# Nanobody swaps against an anti-sigma factor antagonist

A lysine on a loop stands out in an otherwise helical, largely nonpolar site on the target, an anti-sigma factor antagonist from the Bacteroidota/Chlorobiota group. The binder is a 116-residue nanobody. All structures and binding changes here come from computation, not laboratory measurement.

Target sequence: MGLIKIDELEKYVVVHLEGDFVSNDDINLLRSTLKSIAEKENNLTIVNLEKTNFLSSASMGVLLSSNAVFERNNGKLVLCKPNDYIRNLFKITKLDLILDIFPTQKEAEQKLEEFRKKEKL

Starting nanobody: QVQLQESGGGLVQAGGSLRLSCVASGRIFDDDLMVWFRQAPGKERKFVAAIFQEYTFYAESVKGRFTISRDNAKNTVHLQMNSLKPEDTAVYYCHSMSLELLEDYWGKGTQVTVSS

This is the structural model for those sequences.
Amino acid sequence: MGLIKIDELEKYVVVHLEGDFVSNDDINLLRSTLKSIAEKENNLTIVNLEKTNFLSSASMGVLLSSNAVFERNNGKLVLCKPNDYIRNLFKITKLDLILDIFPTQKEAEQKLEEFRKKEKL
Amino acid sequence: QVQLQESGGGLVQAGGSLRLSCVASGRIFDDDLMVWFRQAPGKERKFVAAIFQEYTFYAESVKGRFTISRDNAKNTVHLQMNSLKPEDTAVYYCHSMSLELLEDYWGKGTQVTVSS
């Protein structure tokens, strides 16, 4: 079972995914949560995977489609702190070529700040 | 088994356009990630564009100039390339990736040459 915890900060949102994202309920919750955030004014978002044990193929698909939804809403979605298993899945599937994935939350924050500066121009 | 065949490459002057096609001989699904890569001589293959369901993704160097699309009825993915530059010269490869099965397939490539 997966849990989603949201930490809304002044400049960005951190979405913590905890546990196993496998069931249809987990996948639907992830999709609806990220879509809701993408539609907000403050939609620069970090998905923190530090406590994520497993992502199903459908959950990876949701992260990929959500990336496009954020872009459509002039936001940005980045990921951080995948465990070794999840990091390898992103490499094997080539999702690391499309998604912005960082070893640390600080690096993810830096990416969002770069994006925010470009969008002001 | 999936076999991918690219077509539509050729020689074009800078500022011109080409449309690449990738026809799959096996079944591809909306849930498969379809990708165009390119490889210039002596360089590694680089991501160009991808399509997943109705969602599209582009390398920064091609945003606004290239458009990826899919025709599921014809089992075909297209890459419309506009405002071509000499830097776009490469062999373009079609790639499919099943996220569920962790299986991938590559086409044989089609040459695109952009002259100044």

Numbering runs sequentially along each chain rather than by an antibody scheme. At the start, the binder's CDR2 aromatics Phe52, Tyr55 and Phe57 lie along the target helix spanning Gly61 to Ala68. Leu33 of CDR1 and framework residues Phe37 and Phe47 cover the target's Lys94, Leu97 and Ile98, while Met97 and Leu99 of CDR3 cover its Ile92 and Thr93. Binder Lys63 and Asp104 form salt bridges with target Glu71 and Lys94, respectively.

Every swap is made in the binder, and each trial is compared with the parent, the best design so far.

## Trial 1: Phe52Leu and Leu99Ile

Together, Phe52Leu and Leu99Ile are predicted to destabilize the complex greatly. In the parent, Phe52 rests on target Gly61 and Leu64, and Leu99 on target Thr93; the variant cannot be placed reliably. A flat ring may suit the exposed helix surface at a glycine better than leucine does, but either swap could be responsible.

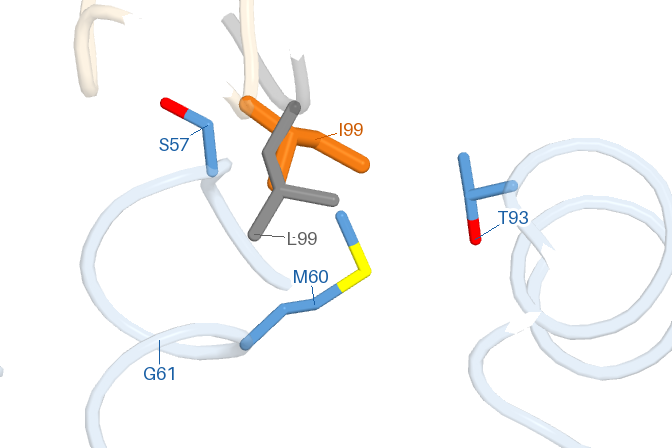
Leu99Ile is shown with the old side chain in gray, the new one in orange, and target Ser57, Met60, Gly61 and Thr93 in blue. Throughout, dashed lines are the polar contacts of just the one model drawn; the text goes by what most predictions agree on, which may be fewer bonds.

## Trial 2: Phe57Leu

Phe57Leu alone is predicted to destabilize the complex severely. The ring links target Leu64 and Ala68 with Ile98, and without it no dependable binding arrangement emerges. Leucine is also nonpolar, so size and shape probably matter here.

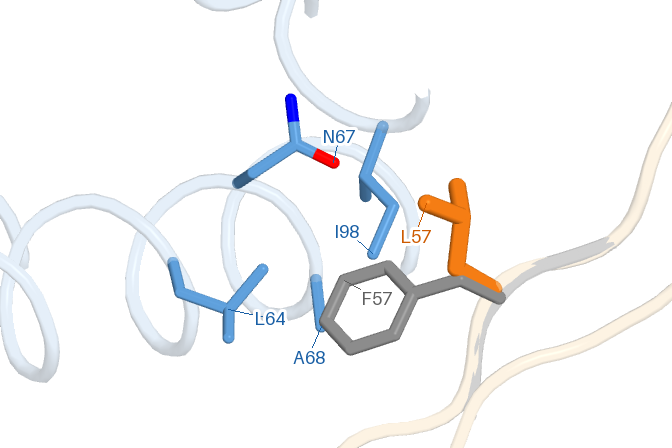
Phe57Leu, overlaid on the parent's pose, appears with target Leu64, Asn67, Ala68 and Ile98.

## Trial 3: Met97Gln and Leu99Arg

For Met97Gln with Leu99Arg, the prediction is a much less stable complex. The original CDR3 pair covers target Ile92 and Thr93, whereas the variant's placement is uncertain. Burying an amide or a charge there probably costs hydration without enough in return.

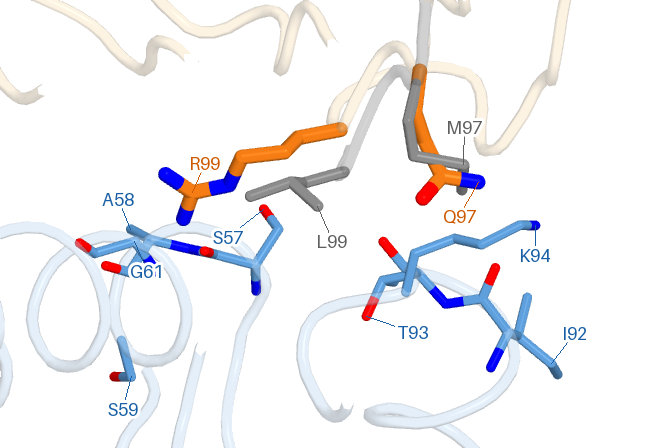
Met97Gln and Leu99Arg are laid onto the parent's pose beside target Ser57, Ala58, Ser59, Gly61, Ile92, Thr93 and Lys94.

## Trial 4: Gln53Glu

Gln53Glu is predicted to stabilize the complex and is carried forward. This CDR2 position makes no lasting contact with the target as either residue. The swap adds a negative charge with little change in size, but the contacts do not explain the gain.

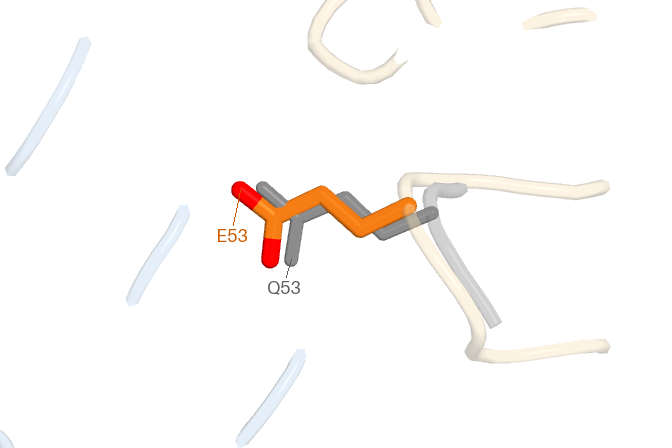
Gln53Glu is shown with no target residue near enough to draw.

## Trial 5: Tyr55Ser and His95Trp

Combining Tyr55Ser with His95Trp is predicted to destabilize the complex sharply. The parent's Tyr55 lies across target Ser65, Ala68 and Val69, and His95 of CDR3 just grazes target Lys94. The variant has no trustworthy pose. Serine may leave the helix uncovered, tryptophan may crowd the lysine, or both.

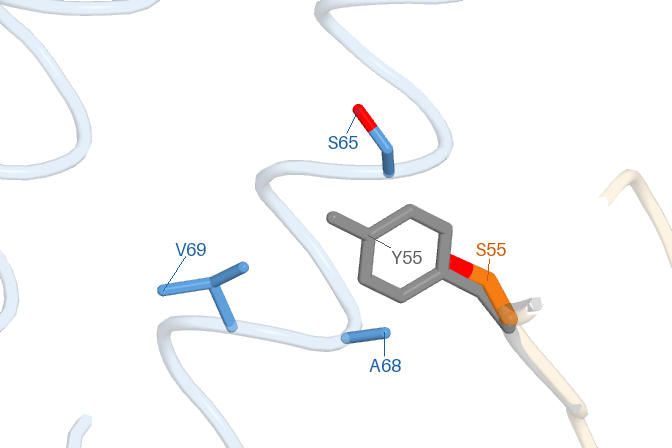
Tyr55Ser, superimposed on the parent's pose, is drawn with target Ser65, Ala68 and Val69.

## Trial 6: Phe29Glu and Leu101Thr

Phe29Glu and Leu101Thr are predicted to stabilize the complex, and both join the parent. Neither position, in CDR1 and CDR3 respectively, touches the target consistently before or after. Both swaps make the loops more polar, but the contacts reveal neither the cause of the gain nor which swap supplies it.

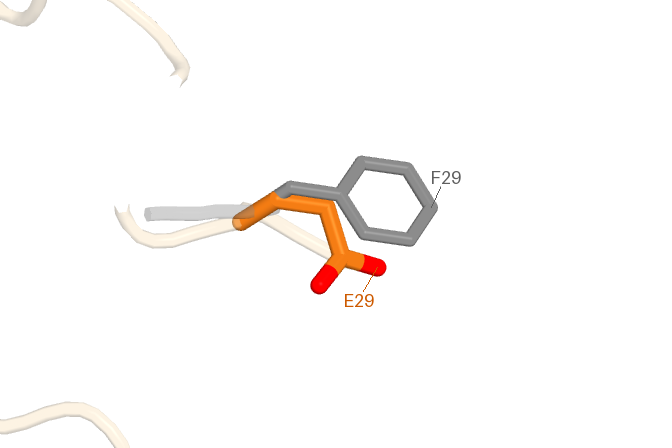
Phe29Glu appears without target residues, none being close enough.

## Trial 7: Phe52Glu

With Phe52Glu, a large destabilization is predicted. The ring that covers target Gly61 and Leu64 is gone, and the binder no longer docks convincingly. Neither target residue offers a positive charge, so a carboxylate is probably poorly accommodated there.

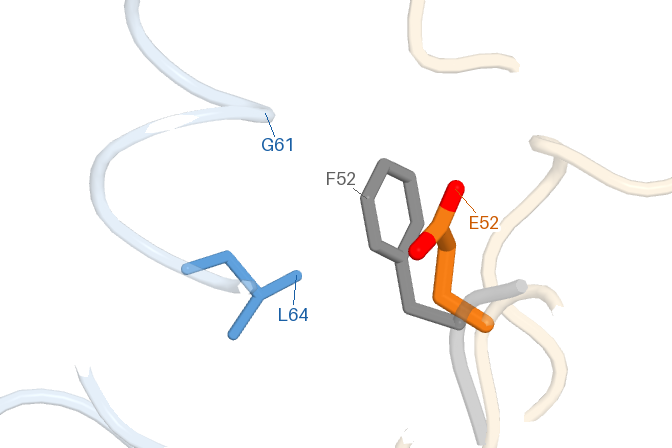
Phe52Glu is overlaid on the parent's pose next to target Gly61 and Leu64.

## Trial 8: Leu33Ile and Leu99Val

The pair Leu33Ile and Leu99Val is predicted to destabilize the complex greatly. The parent's leucines meet target Ile98 and Thr93, respectively; the variant's contacts cannot be assigned. Both replacements stay nonpolar but branch closer to the backbone, which may alter their reach or the shape of the loops.

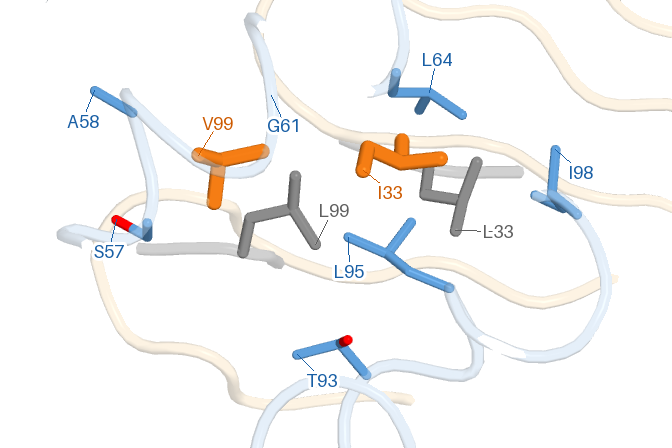
Leu99Val and Leu33Ile are shown with target Ser57, Ala58, Gly61, Leu64, Thr93, Leu95 and Ile98.

## Trial 9: Phe52Tyr and Glu54Asp

Phe52Tyr with Glu54Asp is predicted to stabilize the complex, making this variant the parent. Tyrosine keeps a ring against target Gly61 and Leu64, while binder position 54 has no persistent partner as either acid. The added hydroxyl appears to fit, but the contacts are unchanged and neither swap can take sole credit.

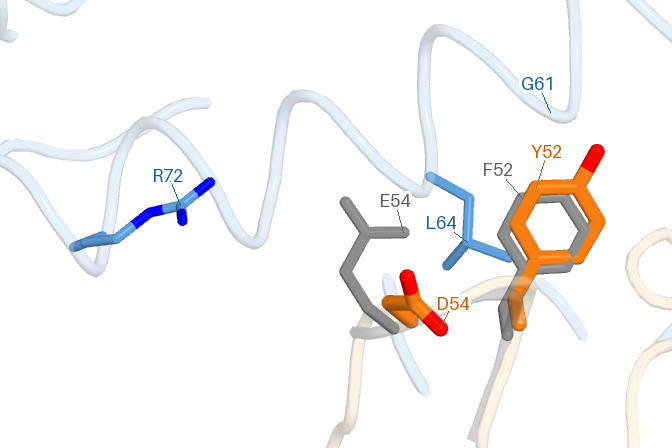
Phe52Tyr and Glu54Asp appear with target Gly61, Leu64 and Arg72.

## Trial 10: Glu100Gln

Glu100Gln leaves the predicted stability essentially unchanged, so the parent stays. Either side chain only brushes target Ser57, suggesting that this CDR3 charge matters little. Binder Tyr55 also loses touch with target Val69, at no evident cost.

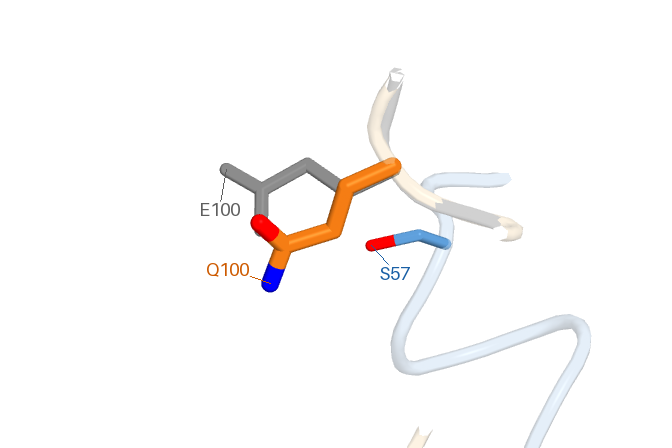
Glu100Gln is drawn beside target Ser57.

## Trial 11: Tyr55Phe and Leu102Ile

Tyr55Phe and Leu102Ile are predicted neither to stabilize nor to destabilize the complex appreciably, and are not kept. Phe55 retains target Ser65, Ala68 and Val69 and adds Arg72, while Ile102 in CDR3 meets target Ile92 as leucine does. Unless the swaps offset each other, the hydroxyl at 55 seems dispensable.

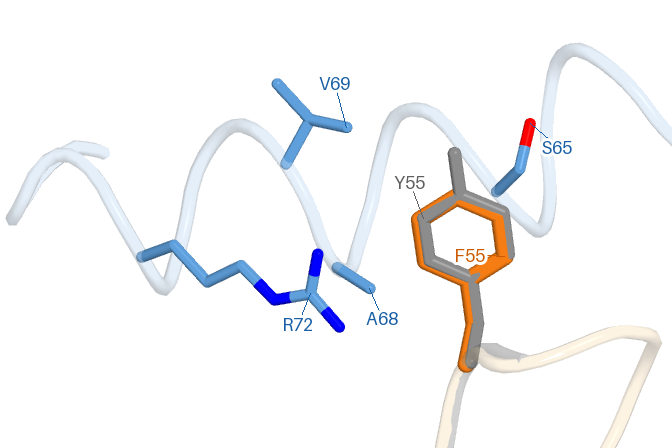
Tyr55Phe is shown with target Ser65, Ala68, Val69 and Arg72.

## Trial 12: Tyr52His and His95Asn

Making both Tyr52His and His95Asn is predicted to destabilize the complex strongly. His52 still sits on target Gly61 and Leu64, but Asn95 loses the contact that the parent's His95 now makes with target Lys94. That loss may contribute, as may the smaller, more polar ring at 52.

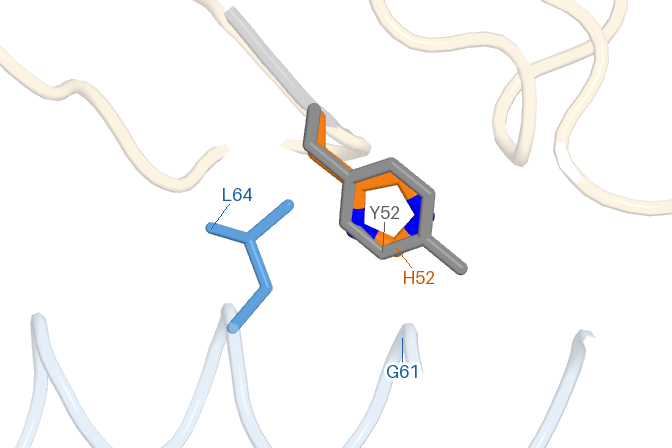
Tyr52His appears next to target Gly61 and Leu64.

## Trial 13: Leu33Val and Tyr55Phe

Leu33Val with Tyr55Phe brings a large predicted destabilization. The binder docks differently: position 33 moves from target Ile98 to Leu89, and position 55 comes away from Ser65, Ala68 and Val69. Since Tyr55Phe is tolerated in trial 11, the shortened side chain at 33 is the likelier cause.

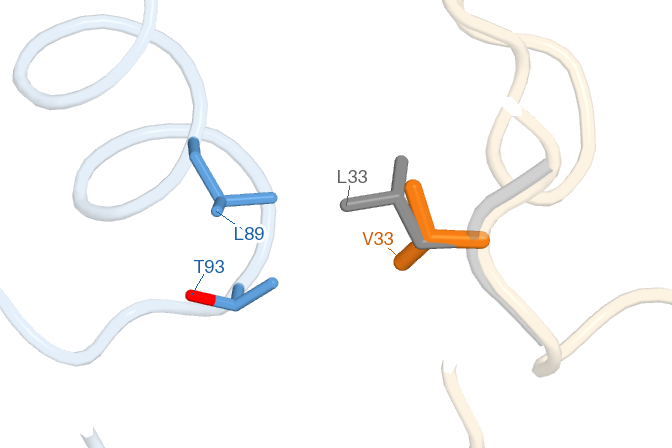
Leu33Val is drawn with target Leu89 and Thr93, with the parent laid onto the new pose.

## Trial 14: Phe57Met

Phe57Met is predicted to destabilize the complex. Methionine holds target Leu64 and Ala68 but misses Ile98. New packing by binder Leu33, Val35 and Lys63, on target Leu64, Ile98 and Glu71 respectively, does not compensate. As with leucine, an aliphatic chain seems unable to replace the broad ring.

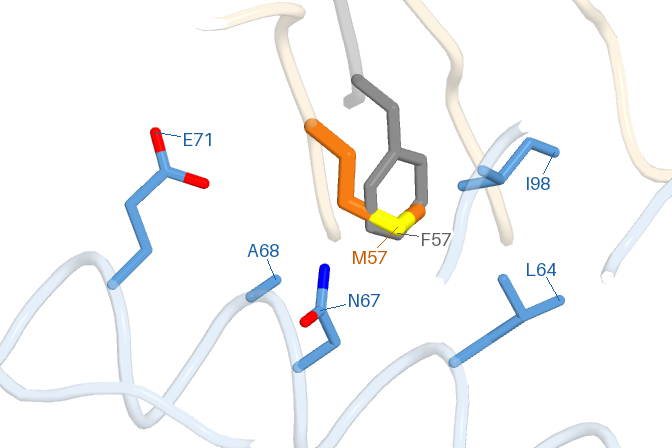
Phe57Met is shown among target Leu64, Asn67, Ala68, Glu71 and Ile98.

## Trial 15: Tyr55Trp and Leu102Val

With Tyr55Trp and Leu102Val, the complex is predicted to lose stability. Trp55 keeps target Ser65, Ala68 and Val69 and reaches Arg72, Val102 stays on target Ile92, and binder Leu99 gains target Leu95. These contacts do not account for the loss; tryptophan may be too bulky or valine too short.

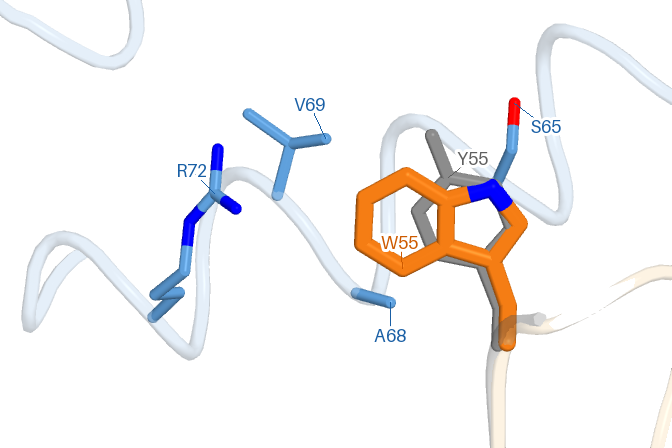
Tyr55Trp appears with target Ser65, Ala68, Val69 and Arg72.

## Trial 16: Tyr52Met and His95Asp

Tyr52Met plus His95Asp is predicted to destabilize the complex. Met52 remains on target Gly61 and Leu64, and Asp95 turns the packing against target Lys94 into a salt bridge. Elsewhere, binder Leu102 gains target Leu89 and binder Tyr55 loses target Val69. The new charge pair may be too little to repay the lost ring at 52, though the swaps are not tested separately.

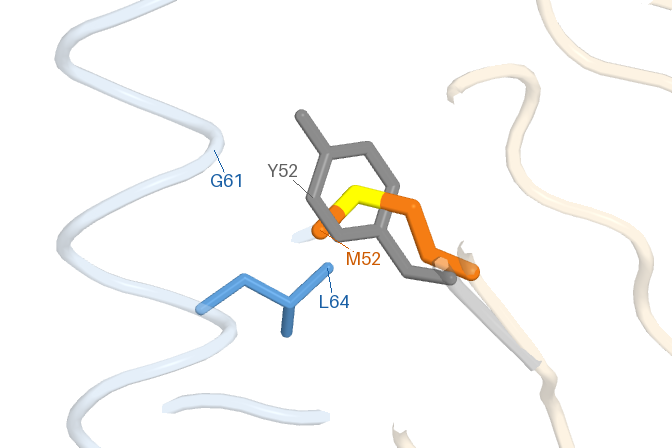
Tyr52Met is drawn with target Gly61 and Leu64.

## Trial 17: Leu99Ile and Leu102Ile

The swaps Leu99Ile and Leu102Ile are predicted to destabilize the complex. Position 99 shifts from target Thr93 to Ser57 and Leu95, while 102 stays on Ile92. Leu102Ile is tolerated in trial 11, which points toward the altered branching at 99.

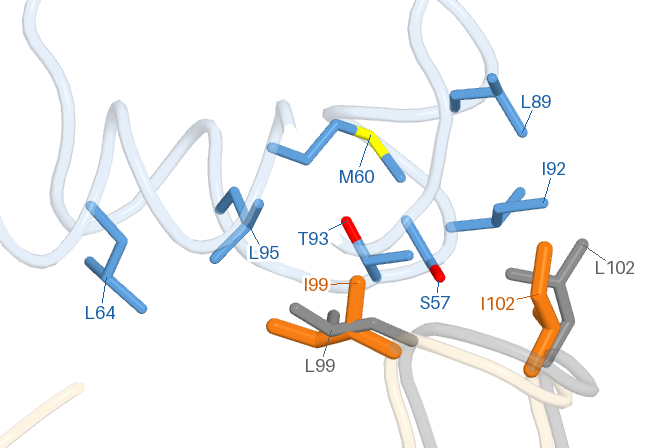
Leu99Ile and Leu102Ile are shown with target Ser57, Met60, Leu64, Leu89, Ile92, Thr93 and Leu95.

## Trial 18: Leu102Pro

Leu102Pro is predicted to destabilize the complex severely. Leucine leans on target Ile92, whereas the proline variant finds no reliable fit. Proline has less reach and restricts the backbone, so it may both forfeit that contact and distort CDR3.

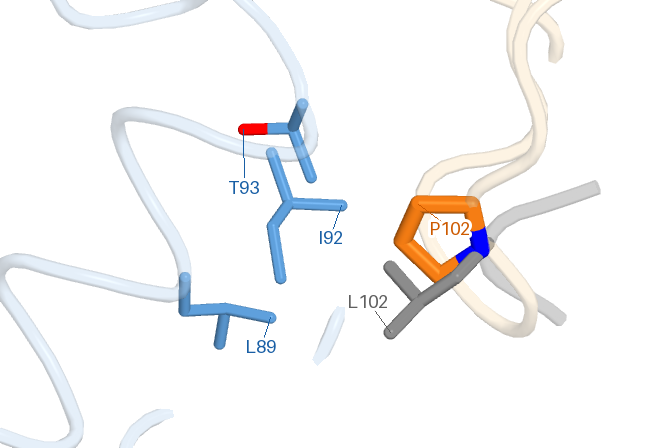
Leu102Pro appears beside target Leu89, Ile92 and Thr93.

## Trial 19: Leu33Asn and Leu99Val

For Leu33Asn with Leu99Val, predicted stability falls steeply. The parent's leucines touch target Ile98 and Thr93, but where the variant sits is unclear. A polar amide is probably a poor partner for Ile98, and valine may fall short of Thr93.

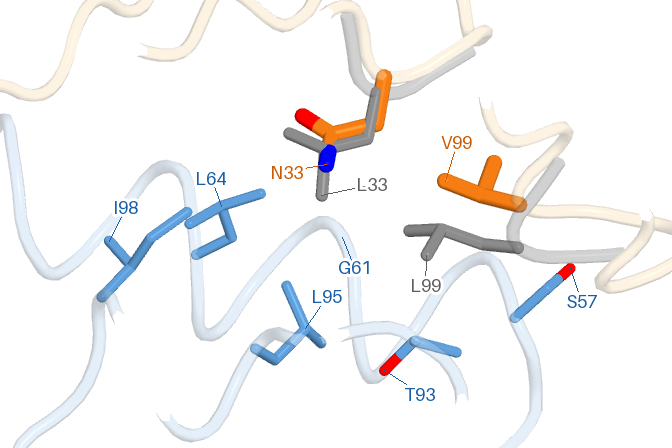
Leu33Asn and Leu99Val, overlaid on the parent's pose, are drawn with target Ser57, Gly61, Leu64, Thr93, Leu95 and Ile98.

## The final design

The best design is that of trial 9, carrying Phe29Glu, Phe52Tyr, Gln53Glu, Glu54Asp and Leu101Thr. Its complex is predicted to be far more stable than the starting one, and its interface is modelled with confidence.

Final sequence: QVQLQESGGGLVQAGGSLRLSCVASGRIEDDDLMVWFRQAPGKERKFVAAIYEDYTFYAESVKGRFTISRDNAKNTVHLQMNSLKPEDTAVYYCHSMSLETLEDYWGKGTQVTVSS

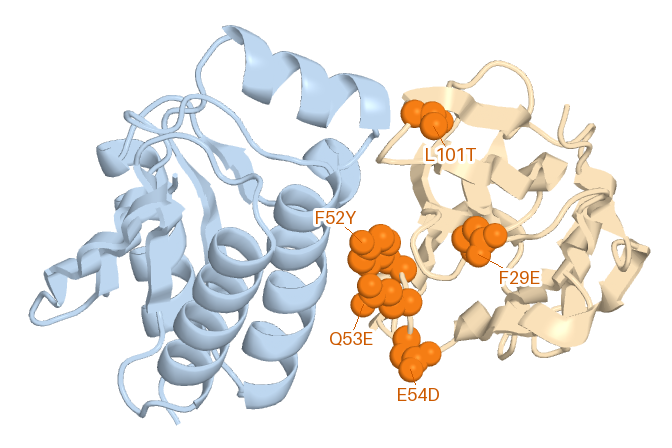
The whole final complex is shown with the target in pale blue, the binder in pale orange, and side chains that differ from the start as orange spheres.

## What this target wants from a binder

The predictions favor CDR2 aromatics along the target helix. Binder position 52 does best with tyrosine or phenylalanine over target Gly61 and Leu64, and position 55 accepts either over Ser65, Ala68 and Val69. Position 57 favors phenylalanine, spanning target Leu64, Ala68 and Ile98.

Around these rings, leucine is favored at binder 33, against target Ile98, and at 99, against Thr93, although both are changed only in paired swaps. Leucine or isoleucine suits 102, against target Ile92. Binder His95 and Met97 are best retained against target Lys94 and Thr93, again on paired evidence. The framework's Phe37, Phe47 and Lys63 also hold their contacts, but go untested.

The predictions disfavor an acid at 52, aliphatic residues at 57 and proline at 102. Less directly, they argue against polar or beta-branched residues at 33 and 99, and serine or tryptophan at 55. Extra contacts, even a salt bridge, do not ensure a gain. The favored design preserves the nonpolar interface and places polar or acidic residues at loop positions 29, 53, 54 and 101, outside it.